# Reading an Interface: A Nanobody on a PsbP-Like Domain

The target is a PsbP C-terminal domain-containing protein from an unclassified member of the Elusimicrobiota; the sequence used may be one domain of it. The binder is a nanobody, a single antibody domain that reaches its target mainly through three loops, CDR1, CDR2 and CDR3. Residues are numbered sequentially along each chain.

Every structure and every outcome below is computed; nothing here has been measured in a laboratory.

Target sequence: MNGNEQLEGTLYTNLAFKFSIRFPEGWKVKDGDGENVVKHAFGPTRGAMNVSIAHPDEERLRALGPDSLEEALNLLMESSVHSLVLQLAGEVVSQSLGVVNGMPAAYCQVNAVHLDHATGRTPMVFQQILCYKHGLIYMVTAAVRAEDMKFFDAAIKESFASFTVSD

Starting nanobody: QVQLQESGGGLVQAGGSLRLSCAASGRTDLIFSMGWFRQAPGKEREFVAAINLLLGTTNYADSVKGRFTISRDNAKNTVYLQMNSLKPEDTAVYYCAAGLVPRKSDELDYWGQGTQVTVSS

Computed backbone of the complex, before any changes:
């Protein structure tokens, strides 16, 4: 067993990056398969949720001149949204600041269309929270079919609310 | 006021490699993303790869994952696209593009003139 990671059901704990998250019940939790993706959970009908860790360019962030954590989170979320929109050919629905387990956090929703040869066009909803702590950017991203939001909205919200980064 | 200059395009055999470069000049302190797009004759321009200079993250189109790598040289404000295991369907004009701050979420502000990549069988 890896001494830096624990998984109990869908409760995932990473001691090296000092975070935990409870993925939606019944979703399959797997190792991340992207460059920055630490952990991934897969639900039915294209449902997915992941935790990604990024190392920001501190010099560029400082040059942009945020004078508060909230302004820094806004800039970081704007940058993340730009990347999501480019990759997905998506449309921003909302972007805001808030708090997750006492941590200042940014939130966004991006709508996109997944294109597949066999199934055609599938409207998707992407939601992301972003936190900046320990010099790291933590991103939790959920994606579901638009038609499935009514079934998974509560589980996704509970999963986001479970996200914790320890001191 | 950013200028982008691509280089490194050319003719290569299938299975071969090319490395594209994009040098940025002007107000490069405002650039927070750079990427590559391509357009084959008769097709729409498509996303290839991007690097987020603020977050330090990279993104790739599914069609190039595992074969192409985007990278940068911070000292020169240059991004590179290493293209390996090239296929005839990778034949296109490749464009460098850059996004500035403040940033519209769905647009890139500056584009290069493009460089031709031709992959022969």
């Amino acid at each position: 067993m890896n001494g830096n990671e624990q998984l109990e059901g869908t409760l995932y704990t990473n001691l090296a990056f000092k975070f935990s998250i409870r993925f939606p019940e019944g979703w399959k939790v797997k190792d991340g398969d992207g460059e920055n993706v630490v952990k991934h959970a897969f639900g039915p009908t294209r449902g997915a949720m992941n935790v990604s860790i990024a190392h920001p360019d501190e010099e560029r962030l400082r040059a942009l001149g945020p004078d508060s954590l909230e302004e820094a989170l806004n800039l970081l979320m704007e940058s993340s949204v730009h990347s999501l929109v480019l990759q997905l050919a998506g449309e921003v629905v909302s972007q805001s600041l808030g708090v997750v387990n006492g941590m200042p956090a940014a939130y966004c929703q991006v709508n996109a269309v997944h294109l597949d040869h066999a199934t055609g066009r599938t409207p998707m909803v992407f939601q992301q929270i972003l936190c900046y702590k320990h010099g790291l950017i933590y991103m939790v991203t959920a994606a579901v079919r638009a038609e499935d939001m009514k079934f998974f909205d509560a589980a996704i919200k509970e999963s986001f609310a479970s996200f914790t980064v320890s001191d | 006021q950013v200028q982008l200059q691509e280089s490194g395009g050319g003719l290569v055999q299938a299975g071969g490699s090319l490395r594209l470069s994009c040098a940025a000049s002007g107000r490069t302190d405002l650039i927070f993303s750079m990427g590559w797009f391509r357009q084959a004759p008769g097709k729409e321009r498509e996303f290839v790869a991007a690097i987020n200079l603020l977050l330090g993250t990279t993104n790739y189109a599914d069609s190039v994952k595992g074969r192409f790598t985007i990278s940068r040289d911070n000292a020169k404000n240059t991004v590179y696209l290493q293209m390996n295991s090239l296929k005839p369907e990778d034949t296109a004009v490749y464009y460098c593009a850059a996004g500035l701050v403040p940033r519209k979420s769905d647009e890139l502000d500056y584009w290069g003139q493009g460089t031709q990549v031709t992959v022969s069988s």

The starting design is modelled against a largely helical face of the target. In CDR2, Leu54 packs on the target's Arg60, Leu61, Leu64, Leu76 and Ser79, while Asn52 hydrogen-bonds to Ser79 and Ser83. In CDR1, Phe32 packs on the target's Ser79 and His82, and Ser33 hydrogen-bonds to His82. CDR3 adds Leu108, which packs on the target's His82 and Leu86. From the framework, Arg72 forms a salt bridge with the target's Asp57.

Each trial changes the reference, the best design so far. A mutation is carried forward only if its trial ranks higher.

## 1. S33N + N52Y + L108V

What if three contact residues change at once: Ser33 in CDR1 to Asn, Asn52 in CDR2 to Tyr, and Leu108 in CDR3 to Val?

The trio is predicted to be severely damaging, and the reference stays. Before the change, Ser33 and Asn52 hydrogen-bond to the target's His82, Ser79 and Ser83, and Leu108 packs on His82 and Leu86. The model gives no trustworthy placement for the replacements, so the contacts cannot say which mutation does the harm.

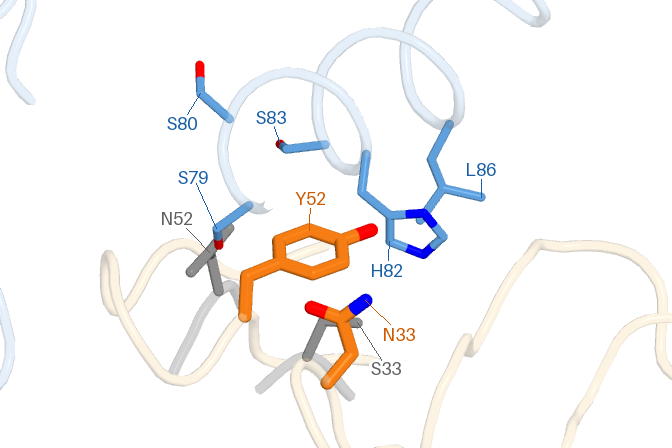
Close-up of S33N and N52Y near the target's Ser79, Ser80, His82, Ser83 and Leu86, with the old side chains gray, the new ones orange and the target's residues blue. In every panel, a dashed line is a polar contact in that particular model; a bond that most other predictions lack is treated as absent in the text.

## 2. S33A + L53R + L54S

What if Ser33 becomes Ala, while the neighbouring CDR2 residues Leu53 and Leu54 become Arg and Ser?

Predicted affinity is far lower, and the reference is kept. Leu54 had packed on a cluster including the target's Leu61, Leu64 and Leu76, and Leu53 on Arg60. Small, polar Ser probably fills that greasy cluster poorly, and Arg brings a positive charge towards Arg60. Still, the new side chains have no reliable modelled position, and the three effects cannot be separated.

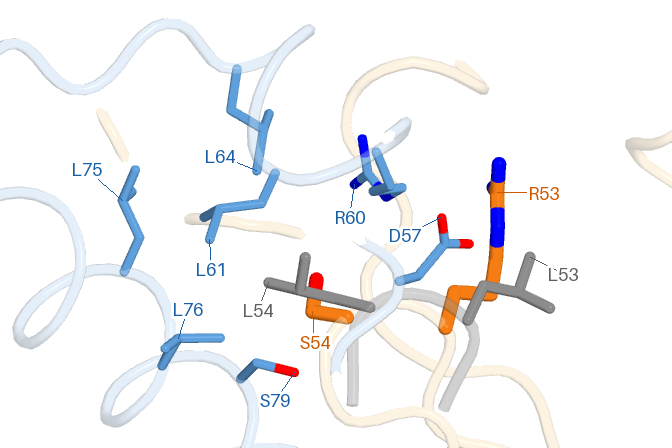
Close-up of L53R and L54S, with the target's Asp57, Arg60, Leu61, Leu64, Leu75, Leu76 and Ser79.

## 3. I31F + F32L

What if two adjacent CDR1 residues change, Ile31 to Phe and Phe32 to Leu?

The pair is predicted to be tolerated, ranking level with the reference, which stays in place. The backbone of residue 31 still hydrogen-bonds to the target's Arg60. Phe32 loses its packing on Ser79 and His82, and Leu32 only grazes Leu64. A new hydrogen bond from the backbone of Asp29 to Arg60 may offset that loss.

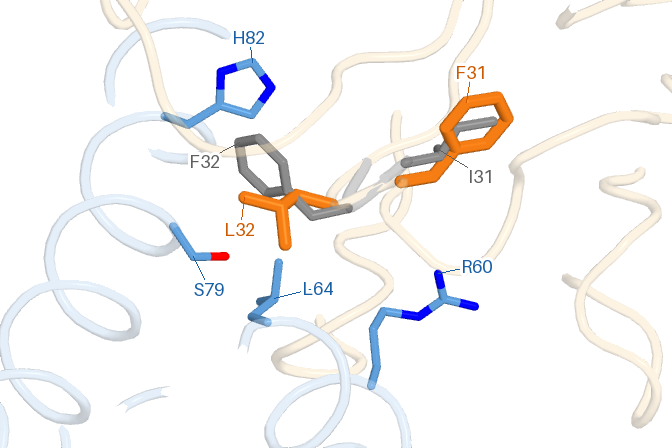
Close-up of I31F and F32L beside the target's Arg60, Leu64, Ser79 and His82.

## 4. G99A + D106G

What if CDR3 changes at two lightly placed residues, Gly99 to Ala and Asp106 to Gly?

The modelled interface improves, and both mutations enter the reference. Gly99 had no steady contact; Ala99 now lightly touches the target's His82. Asp106 had grazed Val85, and Gly106 lies lightly against His82, Val85 and Leu86. Elsewhere in the loop, Pro102 gains packing on Ser79. Removing a negative charge beside apolar Val85 and Leu86 may help, but the pair does not reveal each mutation's share.

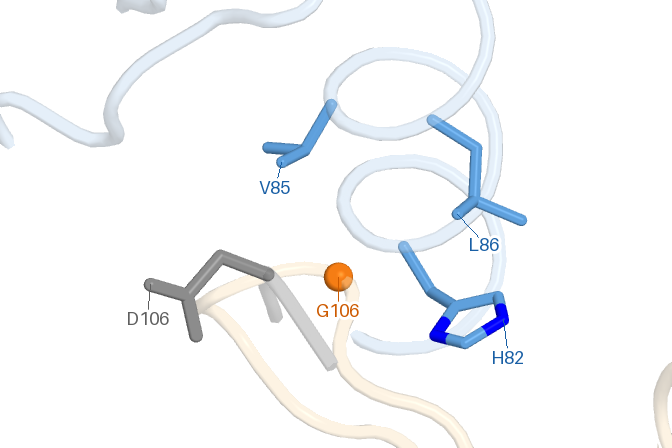
Close-up of D106G, with the target's His82, Val85 and Leu86.

## 5. G56N

What if Gly56 in CDR2, which lightly touches the target's Asn36 and His55, becomes Asn?

This single mutation is predicted to be advantageous, and it joins the reference. The Asn56 side chain hydrogen-bonds to the backbone of the target's His55. Glycine has no side chain with which to make such a bond, so the added polar group is a likely reason for the gain.

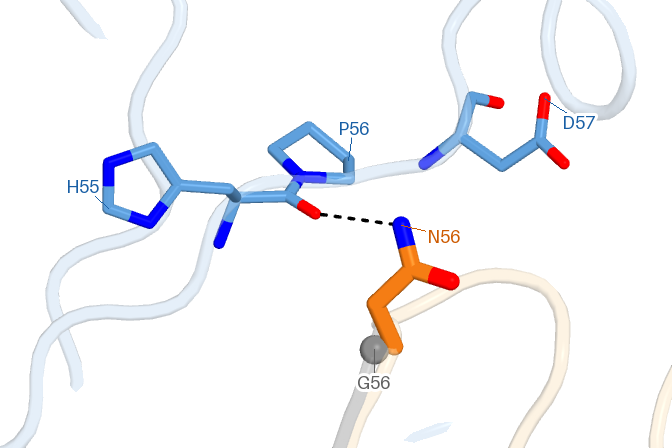
Close-up of G56N near the target's His55, Pro56 and Asp57.

## 6. K104R

What if Lys104 in CDR3, which packs on the target's Val92, becomes Arg?

The variant ranks about level, so the reference keeps Lys104. Arg104 still packs on Val92 and adds Val81. Both side chains are long and positively charged, which may be why the extra contact changes so little.

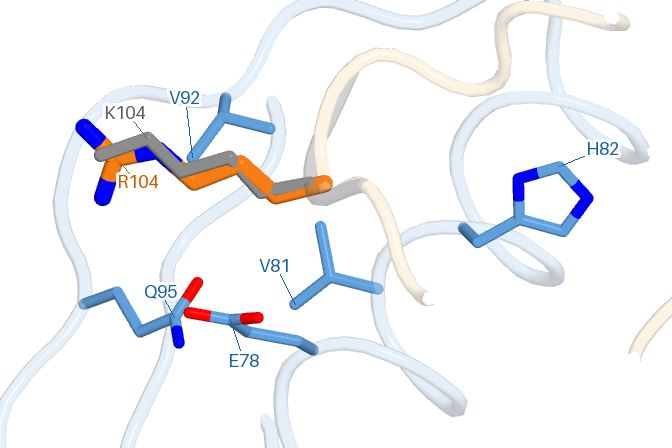
Close-up of K104R among the target's Glu78, Val81, His82, Val92 and Gln95.

## 7. N59H

What if Asn59, at the end of CDR2, becomes His?

Predicted affinity is essentially unchanged, and Asn59 stays in the reference. Asn59 packs on the target's Gln87 and hydrogen-bonds to it. His59 does both and also packs on Ser83. Another polar side chain seems able to do the same job. In CDR3, the backbone of Arg103 gains a hydrogen bond to His82, while Ser33 loses its packing there.

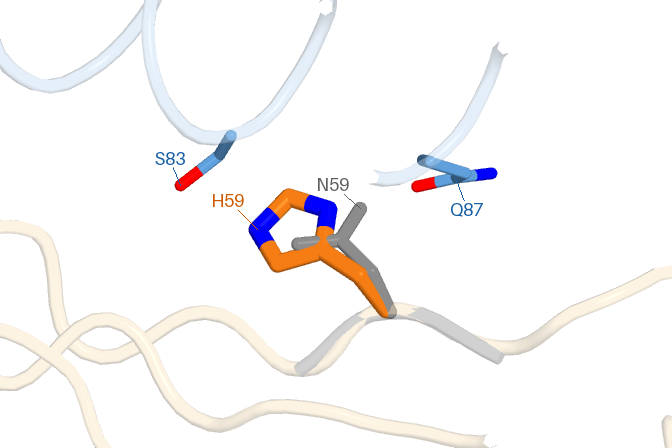
Close-up of N59H with the target's Ser83 and Gln87.

## 8. F32I + N52Y + N59Y

What if Phe32 in CDR1 becomes Ile, and Asn52 and Asn59 in CDR2 both become Tyr?

The combination is predicted to destabilize the complex strongly, so none of it is carried forward. Tyr52 packs on the target's His82 and Ser83 but loses Asn52's hydrogen bonds to Ser79 and Ser83. Tyr59 keeps its packing on Gln87 without the hydrogen bond. Ile32 merely grazes Ser79. Lost polar contacts plausibly contribute, though no single mutation can be blamed.

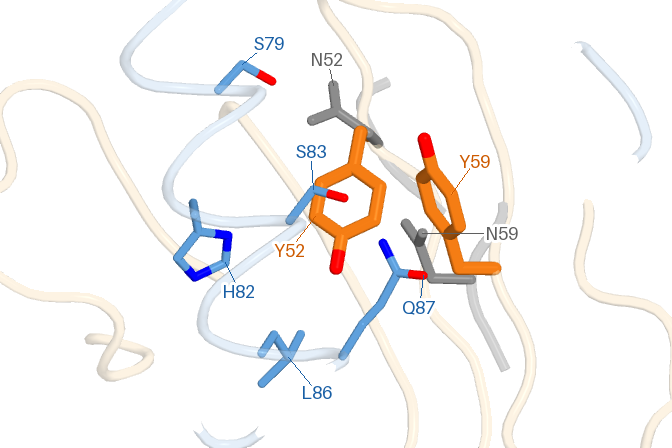
Close-up of N52Y and N59Y, with the target's Ser79, His82, Ser83, Leu86 and Gln87.

## 9. N56S + K104R

What if Asn56 in CDR2 becomes Ser while Lys104 in CDR3 becomes Arg?

The modelled interface neither improves nor deteriorates appreciably, and the reference is unchanged. Ser56 still hydrogen-bonds to the backbone of the target's His55, as Asn56 does, so a small polar side chain appears sufficient here. Arg104 packs on Val81, Val92 and Gln95, broader contact than Lys104 makes, yet with no clear predicted benefit.

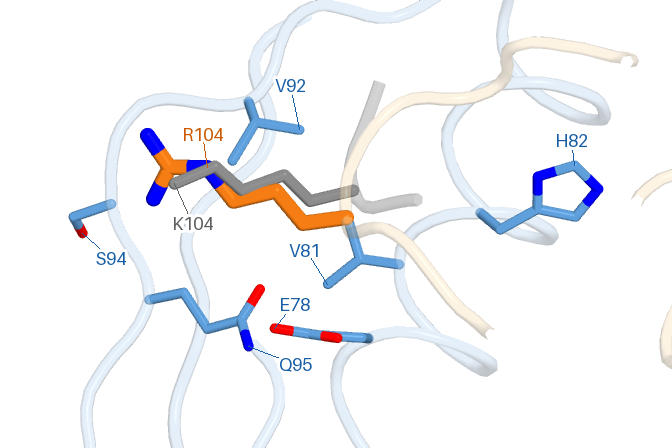
Close-up of K104R beside the target's Glu78, Val81, His82, Val92, Ser94 and Gln95.

## 10. L55I + L108Y

What if Leu55 in CDR2 becomes Ile and Leu108 in CDR3 becomes Tyr?

The two together are predicted to be tolerated, and the reference stays as it is. Ile55 keeps its packing on the target's Ser80 and Ile137 but gives up Ser79. Tyr108 packs on His82 and Leu86, which Leu108 only lightly touches in the reference. Against that, Ser33 loses both its hydrogen bond to His82 and its packing there. These gains and losses may cancel.

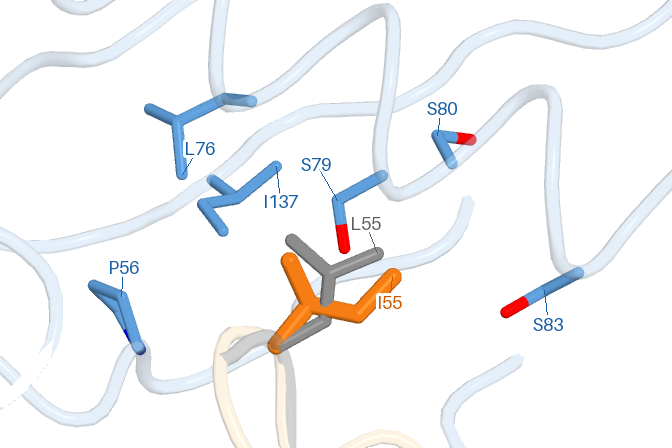
Close-up of L55I near the target's Pro56, Leu76, Ser79, Ser80, Ser83 and Ile137.

## 11. D29L + K104L + L108F

What if Asp29 in CDR1 and Lys104 in CDR3 both become Leu, while Leu108 becomes Phe?

The trio ranks higher, and all three mutations enter the reference. Leu29 packs on the target's Glu59 and Ala63, where Asp29 had only grazed Arg60. Leu104 exchanges Val92 for Glu78, Val81 and Gln95. Phe108 packs on His82 and Leu86. Replacing two charged side chains with greasy ones probably suits the apolar parts of this surface, but credit cannot be divided among the three.

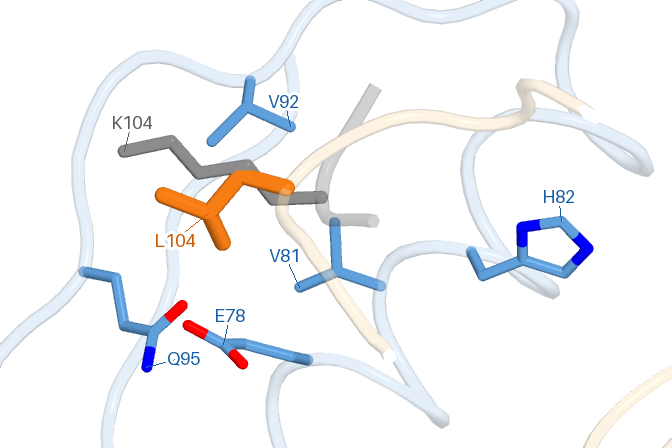
Close-up of K104L with the target's Glu78, Val81, His82, Val92 and Gln95.

## 12. L30P

What if Leu30 in CDR1, now packed on the target's Ala63, becomes Pro?

Predicted affinity is lower, and Leu30 is retained. Pro30 loses the packing on Ala63 and only brushes Arg60. Nearby, the backbone of Thr28 loses its hydrogen bond to Arg60, Leu29 its packing on Glu59, and Ser33 its hydrogen bond to His82. Proline's smaller side chain may explain the local loss; the wider changes suggest that CDR1 as a whole is disturbed.

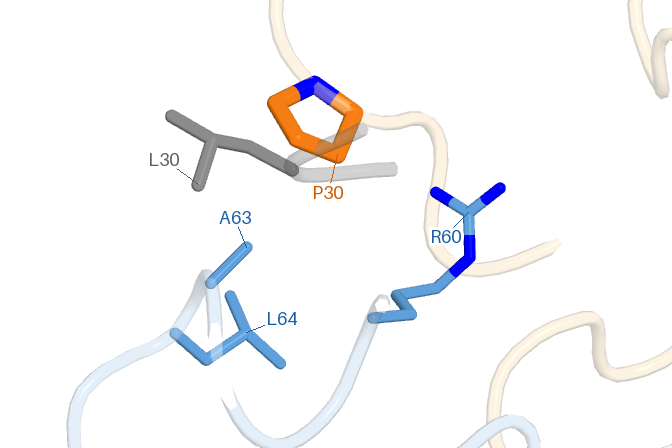
Close-up of L30P beside the target's Arg60, Ala63 and Leu64.

## 13. L29M + F108R

What if Leu29 in CDR1 becomes Met and Phe108 in CDR3 becomes Arg?

The pair is predicted to be damaging, leaving the reference intact. Met29 still packs on the target's Glu59 and Ala63, and adds Arg60, but its backbone hydrogen bond to Arg60 is gone. Arg108 makes no steady contact where Phe108 had packed on His82 and Leu86. A charged side chain is probably a poor substitute for an aromatic one there, although the mutations were not tested apart.

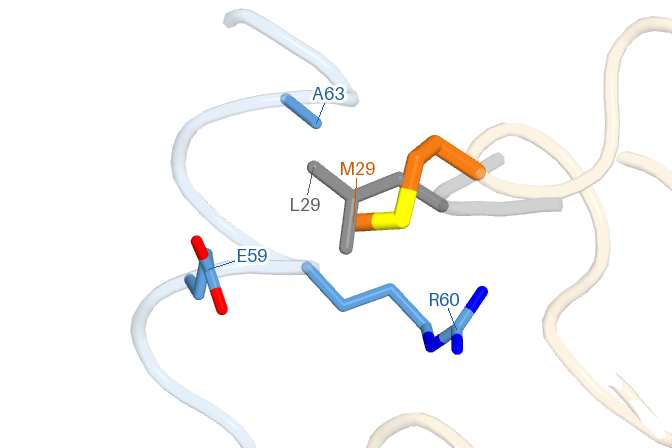
Close-up of L29M near the target's Glu59, Arg60 and Ala63.

## 14. L53Y

What if Leu53 in CDR2, which packs on the target's Arg60, becomes Tyr?

The change is predicted to be neutral, so Leu53 remains. Tyr53 packs on the same Arg60, and no other contact shifts. Either side chain appears to offer enough surface for this contact.

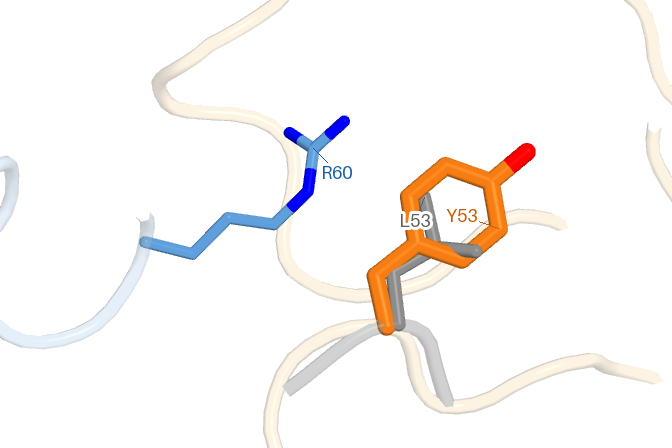
Close-up of L53Y with the target's Arg60.

## 15. L30E + L54N + N56T

What if Leu30 becomes Glu in CDR1, while Leu54 becomes Asn and Asn56 becomes Thr in CDR2?

The trio ranks far lower, and the reference is kept. Leu30 had packed on the target's Ala63, Leu54 on Arg60, Leu61 and Leu76, and Asn56 had hydrogen-bonded to the backbone of His55. Putting polar or charged groups in place of two leucines probably costs greasy packing. The new side chains cannot be placed with confidence, however, so individual blame stays open.

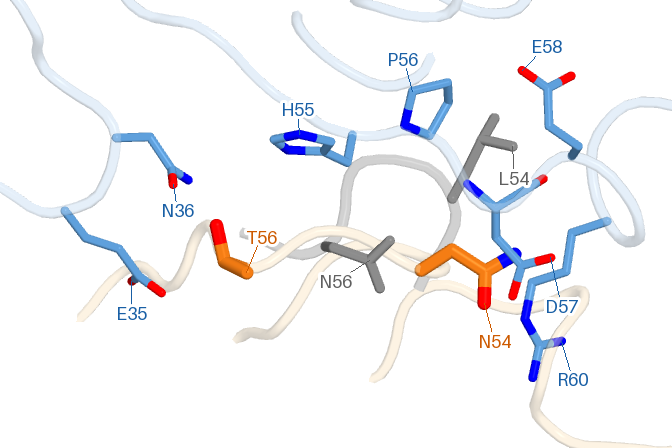
Close-up of L54N and N56T, the variant laid onto the earlier design's pose, with the target's Glu35, Asn36, His55, Pro56, Asp57, Glu58 and Arg60.

## 16. L55Q

What if Leu55 in CDR2, packed on the target's Ser79, Ser80 and Ile137, becomes Gln?

The modelled interface deteriorates, and Leu55 stays. The Gln55 side chain gains a hydrogen bond to the backbone of Leu76 and still packs on Ser80 and Ile137, but loses Ser79. Ser33 also loses its hydrogen bond and packing with His82. A polar side chain may suit the contact with Ile137 less well, so the new hydrogen bond does not appear to pay for the change.

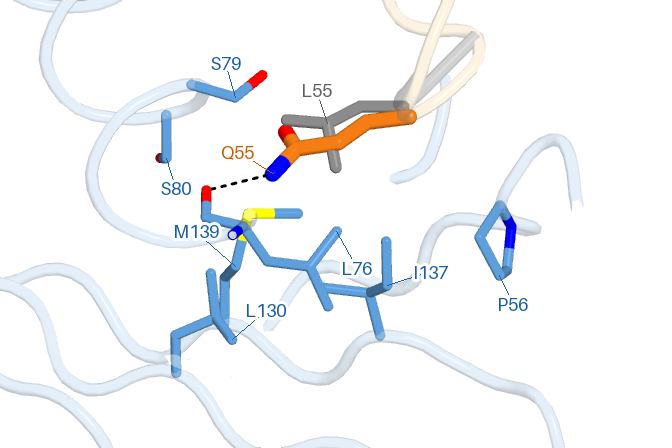
Close-up of L55Q among the target's Pro56, Leu76, Ser79, Ser80, Leu130, Ile137 and Met139.

## 17. L29F + S33A

What if CDR1 changes at Leu29, to Phe, and at Ser33, to Ala?

The pair is predicted to destabilize the complex, and neither mutation is adopted. Phe29 only skims the target's Arg60, Ala63 and Leu64, losing Leu29's firm packing and backbone hydrogen bond. Ala33 lightly touches His82; without a hydroxyl group, its side chain cannot replace Ser33's hydrogen bond. Both changes are plausible contributors, but their effects are not separated.

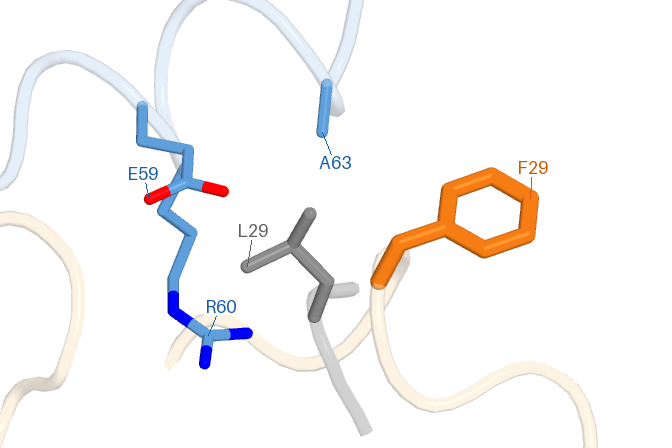
Close-up of L29F with the target's Glu59, Arg60 and Ala63.

## 18. L53E + F108T

What if Leu53 in CDR2 becomes Glu and Phe108 in CDR3 becomes Thr?

The double variant ranks lower, so the reference stands. Glu53 still packs on the target's Arg60, and Arg103 in CDR3 gains a salt bridge with the target's Glu71. Thr108, however, makes no steady contact, and Pro102 loses its packing on Leu64 and Leu75. Thr is smaller than Phe and not aromatic, which may explain the gap at position 108, though the paired test cannot prove it.

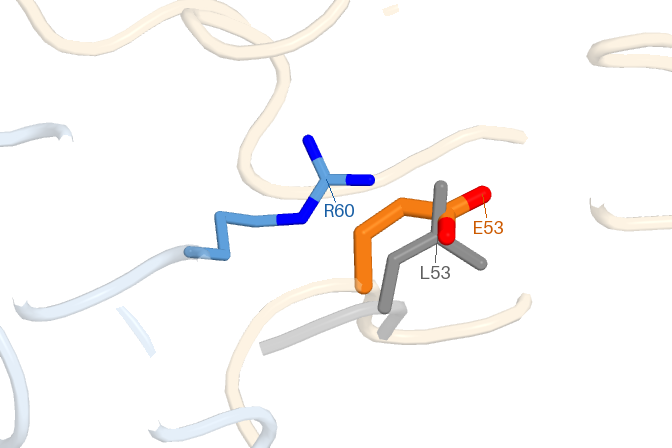
Close-up of L53E beside the target's Arg60.

## The design carried through

The overall best is the reference set in trial 11. It differs from the start by D29L + G56N + G99A + K104L + D106G + L108F, and its predicted affinity is far higher than the starting design's.

Final nanobody: QVQLQESGGGLVQAGGSLRLSCAASGRTLLIFSMGWFRQAPGKEREFVAAINLLLNTTNYADSVKGRFTISRDNAKNTVYLQMNSLKPEDTAVYYCAAALVPRLSGEFDYWGQGTQVTVSS

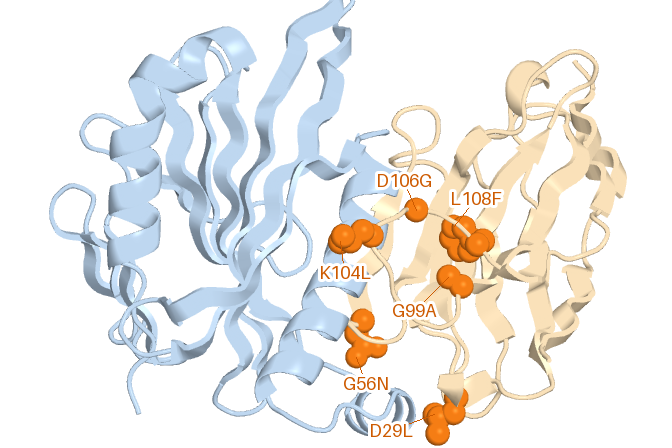
The whole final complex, with the target pale blue, the binder pale orange, and the side chains that differ from the start shown as orange spheres.

## What this target wants from a binder

The predictions favor a binder that combines greasy packing with a few well-placed polar contacts. In CDR1, Leu29 and Leu30 lie against the target's Ala63. Proline at 30 is damaging on its own; Met and Phe at 29 appear only in lower-ranking pairs. Ser33 is worth keeping for its contact with the target's His82, since every trial replacing it ranks lower, always alongside other mutations.

In CDR2, Asn52 reaches the target's Ser79 and Ser83, and both trials putting Tyr there fare much worse, again in combinations. Leu54 belongs among apolar neighbours; its polar replacements were never tested alone. Position 55 favors a greasy side chain: Gln alone is damaging, while Ile is tolerated alongside L108Y. Position 56 needs a side chain that can hydrogen-bond to the backbone of His55, with Asn clearly better than Gly and Ser apparently adequate. Position 59 accepts Asn or His, and position 53 accepts Leu or Tyr.

In CDR3, position 108 seems to want an aromatic side chain against the target's His82 and Leu86; Arg and Thr lose that contact in lower-ranking pairs. Leu104 suits the patch around Val81 within a successful trio, whereas exchanging Lys for Arg there brings no clear gain. The main things to avoid are charged or polar groups where leucines pack, and swaps that sacrifice an established hydrogen bond for bulk.